# Side-chain replacements in an antibody Fv against a monooxygenase

The target is an antibiotic biosynthesis monooxygenase from Tessaracoccus, possibly a single domain of it. The site is mostly helical, with adjoining loops.

Target sequence: MITFIRFRNGDELLTELEAVAEYWRTKPGNISVELVRSVDEPSLMALIGRWENIGSYRRALGGQEGKLLLTPVLLHAVDEPTAYLPLGEAEAPLTF

Starting heavy chain (HC) and light chain (LC) variable domains: VH: EVKLHQSGAELVNPGASVKISCKAPGYTSPHNFMEWVKQRPGHGLEWIGEIDLVDGETNYNEKFKDKATFTADTSSNTAYMQLSSLTSDDSAVYYCAKLSAVYWGQGTTVTVSS VL: DIELTQSPSSMYASLGERVTITCKASQDEESNINWFQQKPGKSPKTLIYHAKFLYDGVPSRFSGSGSGQDYSLIISSLEFEDMGIYYCLQVGPNSMTFGGGTKLELK

A model of the two together, with the target as the first chain:
Amino acid sequence: MITFIRFRNGDELLTELEAVAEYWRTKPGNISVELVRSVDEPSLMALIGRWENIGSYRRALGGQEGKLLLTPVLLHAVDEPTAYLPLGEAEAPLTF
Amino acid sequence: EVKLHQSGAELVNPGASVKISCKAPGYTSPHNFMEWVKQRPGHGLEWIGEIDLVDGETNYNEKFKDKATFTADTSSNTAYMQLSSLTSDDSAVYYCAKLSAVYWGQGTTVTVSS
Amino acid sequence: DIELTQSPSSMYASLGERVTITCKASQDEESNINWFQQKPGKSPKTLIYHAKFLYDGVPSRFSGSGSGQDYSLIISSLEFEDMGIYYCLQVGPNSMTFGGGTKLELK
């Protein structure tokens, strides 16, 4: 599955976003994470992730280990859906 | 902006229990901890504790570990706090909050009759 | 346990005045400090998160600064709607601590 999280004023958080990307790359079920910038709105950044399933992504959002690392970054996150299934893939049950 | 919706005001007898609910939006939140906070005049704001809505893990402020119990219903995206053995000291406004207390609920007033 | 010392506990200020409220932590918080406002009978309203970031929809006259143990909330030009109580809070890995509050009143 694919995750797409946009960050308002993300150019002010480059170090923190890089740290979150690296942290998520260590999590079980992560395939990849890319930090990207909008060509039309350069302060708008995004983390694009690929995960084995939605449970892997949701577990990477939780837990005490990542709380302080994730908090300042996720507070910049645009309040919108972030998790997507590629078209043509069977929907898997949610696992938590 | 995410809105947290809390259950309504409670008038209860001493020694009883009360359960407060807090509902978050139905889609995936980027931050899974739900915080619980007590506010009384003259006592400021006190952190009661938190629950991780993903795995149900809890952290309690030691002061409240024998007073408050957190649960969650992941299917309804709802957190609960039960307060037990109520006394007049438990009369307060109780808030839920998310994203490290950036998003706040409207508050639930609990009044323990004298 | 973390202690937050908020100063002043109350103050009077005139419209258009620059207001500064301070929050001193007992240890280095690495900018894990938020600021919020509360009006009587209302829920807390976040102003600043992570010491310096303006929460969406908050007027630009609000700003935050500081690092380590020392943090400040600044109102560049006070408006009537800014009356209320201001709090700092510290976000820990498995805890959260609130400052004692600052009551801001019109002079």

Numbering is sequential along each chain. Binder residues are labelled HC or LC, and unlabelled residues belong to the target. All structures and binding effects are computed estimates awaiting experimental confirmation. Each candidate is made from and compared with the current lead, initially the starting design.

## HC Y27W

With Y to W at HC position 27, the predicted grip on the target neither tightens nor loosens. In CDR-H1, HC Y27 hydrogen-bonds to D79 and packs against E80 and P81. Tryptophan rests on D79 and E80 without that bond, apparently an even trade.

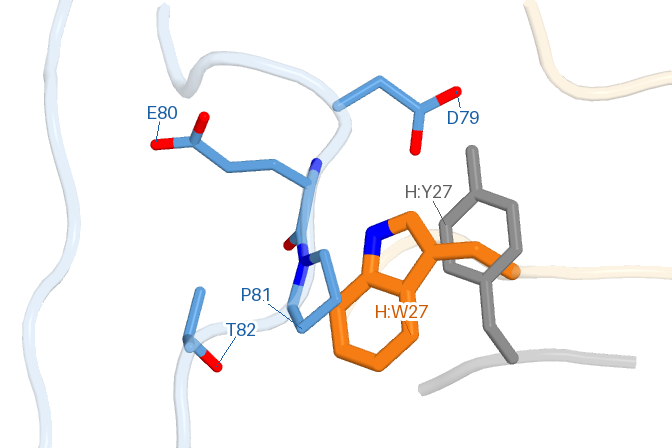
HC Y27W near target D79, E80, P81 and T82, with the old binder overlaid on the new pose, the old side chain gray, the new one orange and target residues blue. Dashes in these pictures mark polar contacts in a single prediction; the description keeps to bonds found in a majority of the models.

## HC Y27M and LC G92N

Together, Y to M at HC position 27 and G to N at LC position 92 are predicted to be neutral for binding. Methionine finds no stable contact, while LC N92 in CDR-L3 only grazes K67 and L68, as glycine does. The tyrosine's contacts seem dispensable.

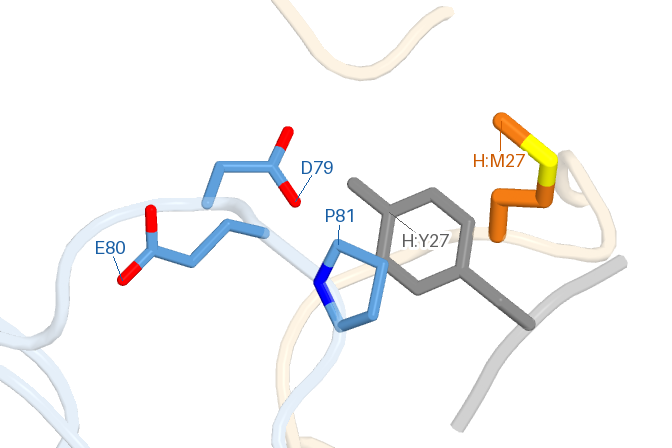
HC Y27M with target D79, E80 and P81.

## HC Y27F

When you put in Y to F at HC position 27, predicted affinity holds. Lacking the hydroxyl, the ring cannot hydrogen-bond to D79 and only brushes D79 and E80. This again suggests that the bond contributes little.

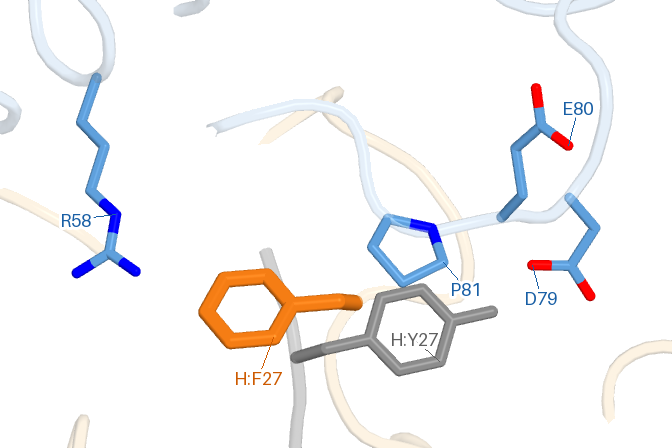
HC Y27F with target R58, D79, E80 and P81.

## HC V54E and L99D

With V to E at HC position 54 and L to D at HC position 99, the modelled grip stays about the same. In CDR-H2, glutamate keeps valine's packing on R58 and R59 and adds a salt bridge to R59. HC D99 in CDR-H3 still meets L75, and HC Y27 loses its contacts with D79 and E80. Placing a charge against leucine may offset the new bridge.

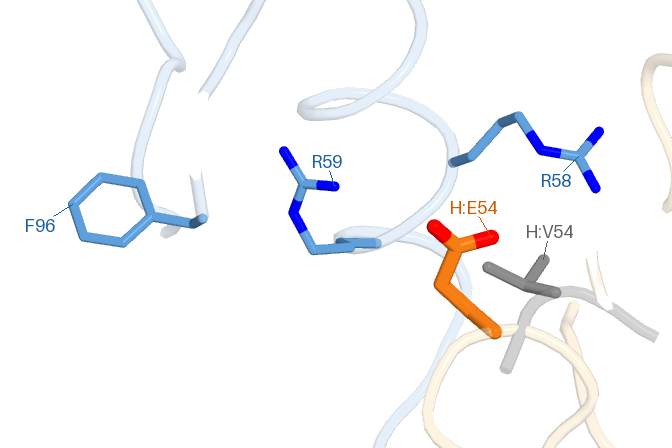
HC V54E with target R58, R59 and F96.

## LC N32Y and F53S

Combining N to Y at LC position 32 with F to S at LC position 53 is predicted to be neutral. In CDR-L1, tyrosine retains the packing on L68 and adds a hydrogen bond to its backbone. In CDR-L2, the small serine gives up phenylalanine's contacts with L13 and H76. Gain and loss may cancel.

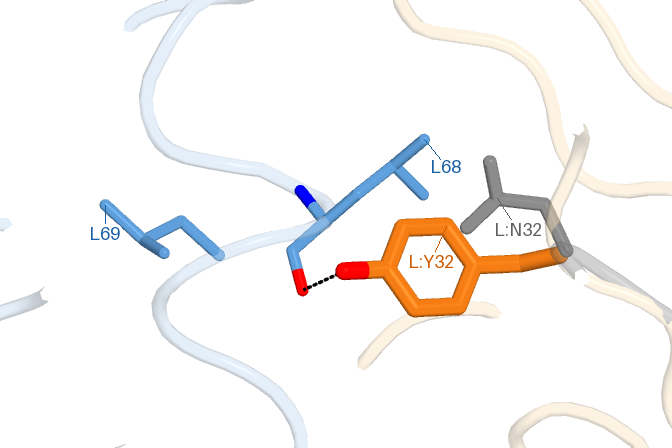
LC N32Y with target L68 and L69, the old binder overlaid on the new pose.

## HC L99D and LC V91T

When you introduce L to D at HC position 99 and V to T at LC position 91, computed affinity holds. Aspartate exchanges packing on L75 for a place near the like-charged D79, though no net penalty appears. LC position 91 remains marginal, skimming L75 instead of K67 and L68.

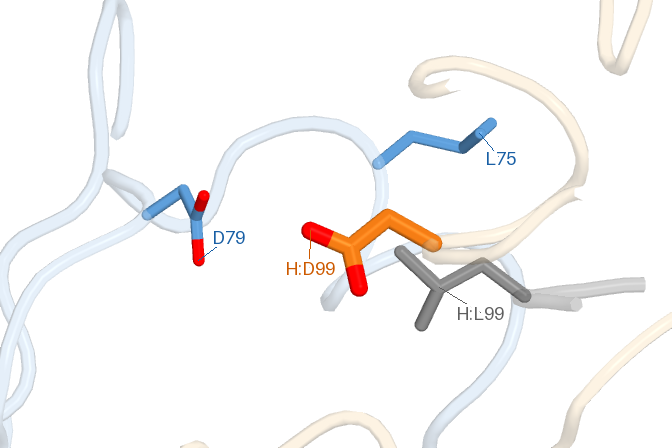
HC L99D with target L75 and D79.

## LC D56M

With D to M at LC position 56, the predicted grip is essentially unchanged. Aspartate in CDR-L2 only grazes R8, whereas methionine packs against it. Elsewhere, HC P30 reaches I5 and HC Y103 reaches D79, but HC F33 leaves G63 and LC F53 leaves L13.

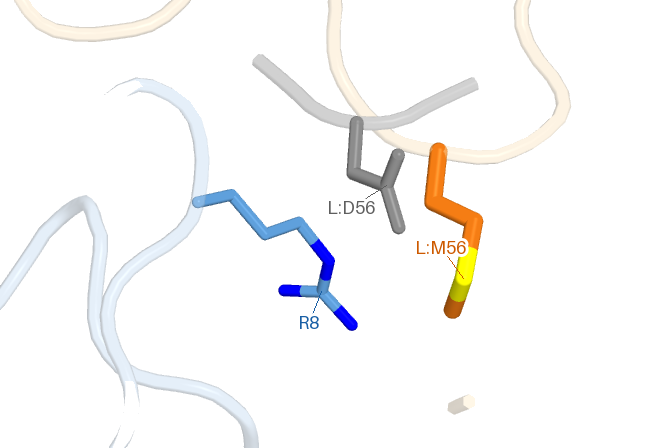
LC D56M with target R8.

## HC Y27D and S29I

Applied together, Y to D at HC position 27 and S to I at HC position 29 are predicted to benefit binding. Aspartate holds no lasting contact. Where serine only brushes L61, isoleucine packs on D79 and L74, and HC P30 lets go of L74. A branched hydrocarbon suits leucine, making isoleucine the plausible contributor, although neither replacement is tested alone. This candidate becomes the current lead.

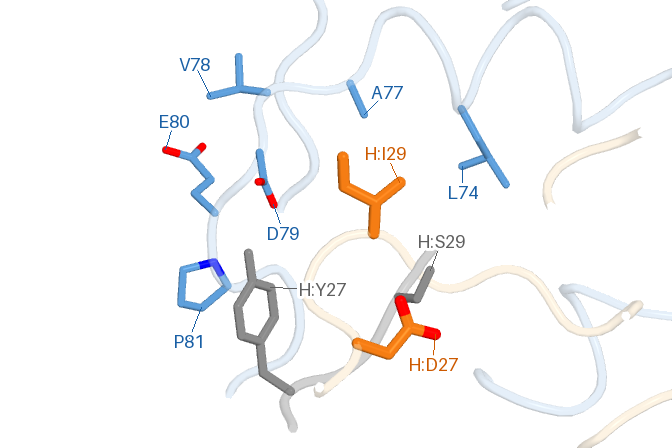
HC Y27D and S29I with target L74, A77, V78, D79, E80 and P81.

## LC Y49H and G92Y

When you add Y to H at LC position 49 and G to Y at LC position 92, predicted affinity falls. The framework residue LC Y49 packs on L75 and H76 and hydrogen-bonds to H76. The smaller histidine keeps the bond and L75, but both it and LC F53 lose packing on H76. LC Y92 preserves glycine's backbone bond to K67. Poorer coverage of H76 may outweigh small gains elsewhere.

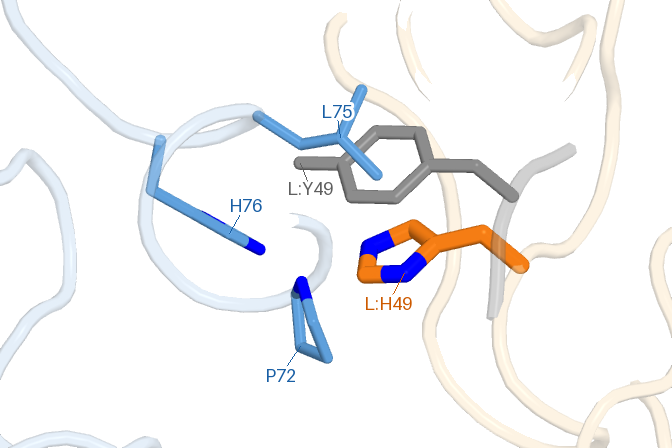
LC Y49H with target P72, L75 and H76.

## HC H31G and LC S95I

With H to G at HC position 31 and S to I at LC position 95, the modelled grip barely changes. Glycine gives up histidine's packing on L74, but HC P30 and HC L99 take up that leucine, perhaps compensating. LC I95 loses serine's faint touch on K67. The salt bridge from HC E35 to K67 also disappears, while HC E50 gains packing there.

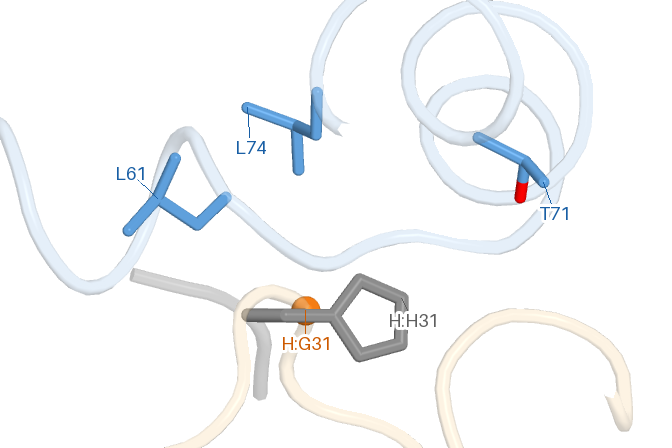
HC H31G with target L61, T71 and L74.

## HC E50Q and LC G92D

The pairing of E to Q at HC position 50 and G to D at LC position 92 is predicted to be neutral. Uncharged glutamine forfeits a salt bridge to K67, while LC D92 keeps the backbone bond to that lysine. New contacts from HC T28 to E80 and P81 may compensate.

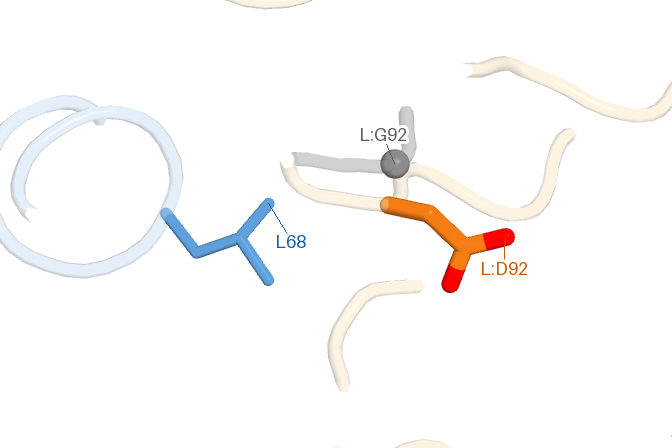
LC G92D with target L68.

## HC D52H and LC Y49W

When you make D to H at HC position 52 and Y to W at LC position 49, computed affinity drops. Histidine packs on G62 and bonds to the G63 backbone, both of which aspartate only skims in the current lead. However, HC N32 loses its hold on R58, L61 and G62. Tryptophan covers P72, L75 and H76 but lacks tyrosine's hydrogen bond to H76. Either loss could explain the decline.

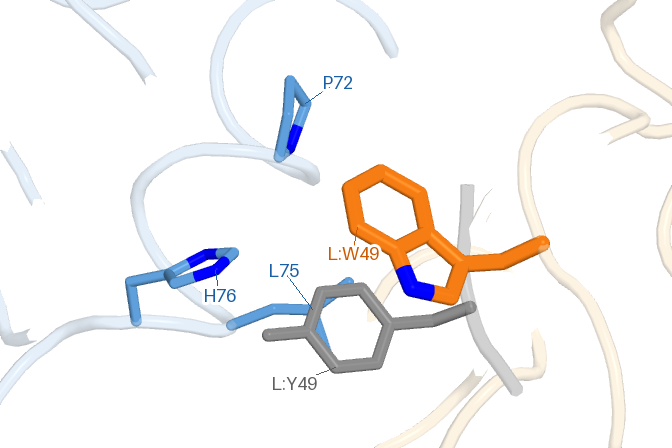
LC Y49W with target P72, L75 and H76.

## HC N59P

With N to P at HC position 59, the predicted grip neither tightens nor loosens. Proline cannot reproduce asparagine's hydrogen bond from CDR-H2 to Q64. HC T28 gains contacts with E80 and P81, and HC N32 shifts its hydrogen bond from the backbone of R58 to that of L61. The Q64 bond appears expendable.

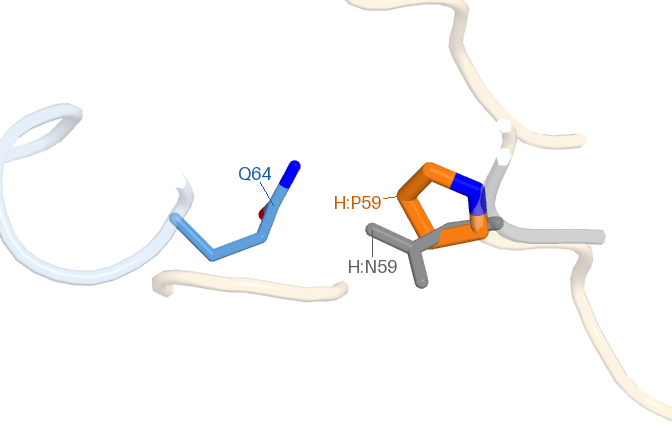
HC N59P with target Q64.

## HC T28I and LC F53W

Together, T to I at HC position 28 and F to W at LC position 53 are expected to be neutral for binding. Isoleucine keeps E80 and trades threonine's hydrogen bond to D79 for packing on P81. Tryptophan retains L13 and H76 and extends to E12. Lost packing on L61 and R58 elsewhere may cancel the added surface.

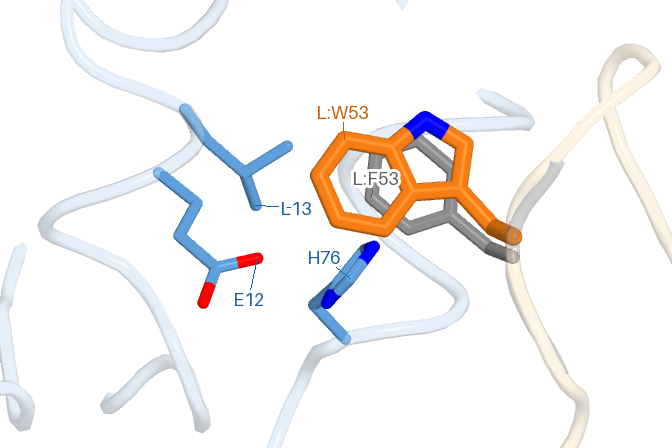
LC F53W with target E12, L13 and H76.

## HC D27Y and L99A

When you put in D to Y at HC position 27 and L to A at HC position 99, predicted affinity rises. The restored tyrosine only grazes D79, where aspartate has no stable contact. Alanine still packs on L75, now joined by HC H31, although some contacts with R58 and L61 lapse. Less bulk beside L75 may help, as may removing a negative charge near D79 and E80, but the effects are not separated. This candidate becomes the current lead.

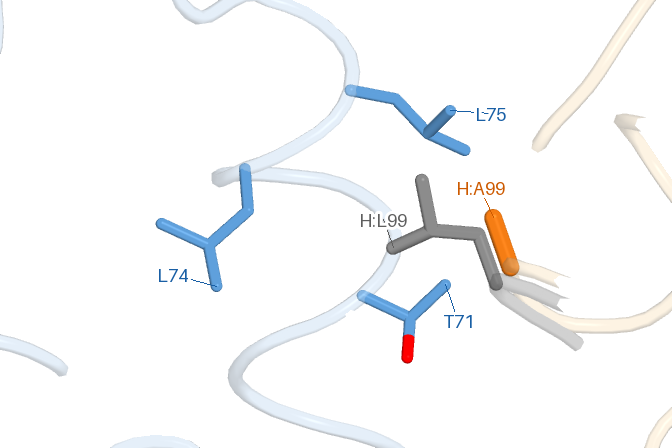
HC L99A with target T71, L74 and L75.

## LC Y49Q and F53Q

With Y to Q at LC position 49 and F to Q at LC position 53, the predicted grip loosens sharply. LC Q49 keeps L75 and bonds to the P72 backbone, and LC Q53 bonds to H76, but the aromatic packing on H76 and L13 is gone. LC H50 also leaves P72, and LC D56 loses a salt bridge to R8. Flexible amides seem poor substitutes for this pair of rings.

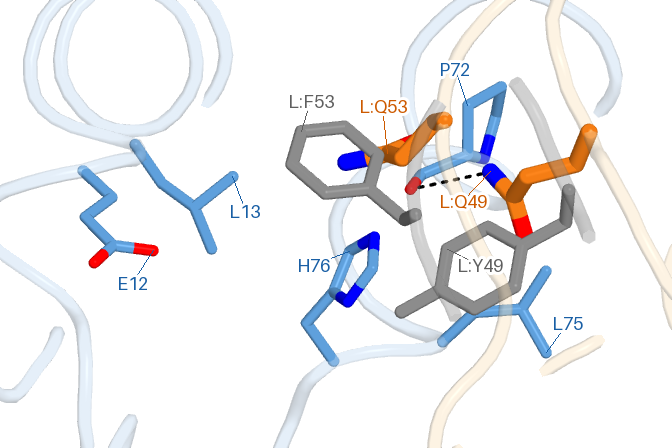
LC Y49Q and F53Q with target E12, L13, P72, L75 and H76.

## HC P30T

Applied to the current lead, P to T at HC position 30 is predicted to be strongly beneficial. Proline packs on L61, whereas threonine only brushes L61 and L74, so its own contacts do not explain the gain. HC I29 now reaches I5, and HC H31 moves from L74 and L75 to L61 and G62. Releasing proline's backbone constraint probably lets CDR-H1 seat better. The replacement is kept.

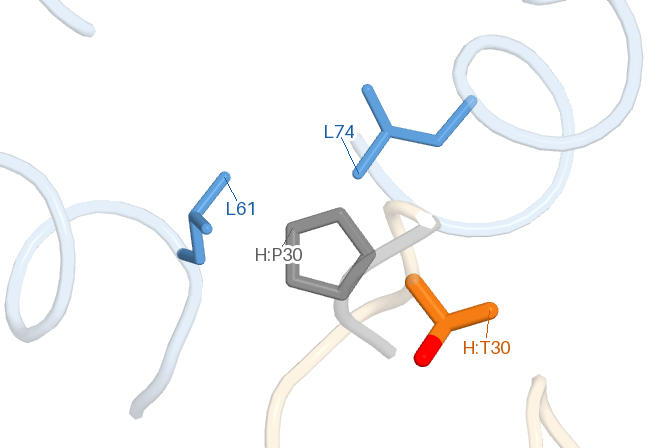
HC P30T with target L61 and L74.

## The resulting design

The best design carries S to I at HC position 29, P to T at HC position 30 and L to A at HC position 99. It is predicted to bind far better than the start, with a confidently modelled interface.

Final sequences: VH: EVKLHQSGAELVNPGASVKISCKAPGYTITHNFMEWVKQRPGHGLEWIGEIDLVDGETNYNEKFKDKATFTADTSSNTAYMQLSSLTSDDSAVYYCAKASAVYWGQGTTVTVSS VL: DIELTQSPSSMYASLGERVTITCKASQDEESNINWFQQKPGKSPKTLIYHAKFLYDGVPSRFSGSGSGQDYSLIISSLEFEDMGIYYCLQVGPNSMTFGGGTKLELK

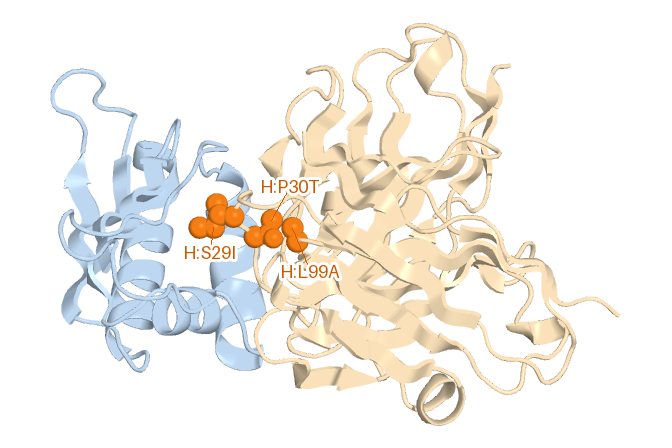
The final complex, with the target pale blue, the binder pale orange and side chains differing from the start as orange spheres.

## What this target wants

The predictions favor a branched hydrophobe at HC position 29 against I5, L61 and L74, followed by threonine rather than proline. HC H31, HC N32 and HC F33 then lie along the stretch from L61 to K67. The acidic HC E35 and HC E50 pair with K67, though losing either bridge alone appears tolerable. A small alanine at HC position 99 suffices against L75, alongside HC V102 and HC Y103.

The models also favor tyrosine at LC position 49, combining packing on L75 and H76 with a hydrogen bond to H76. Every candidate replacing it fares worse, although each carries a second replacement. Above all, avoid removing the rings at LC positions 49 and 53 together. HC position 27 is permissive, and extra contacts near R8, R59 or E12 bring no evident predicted gain.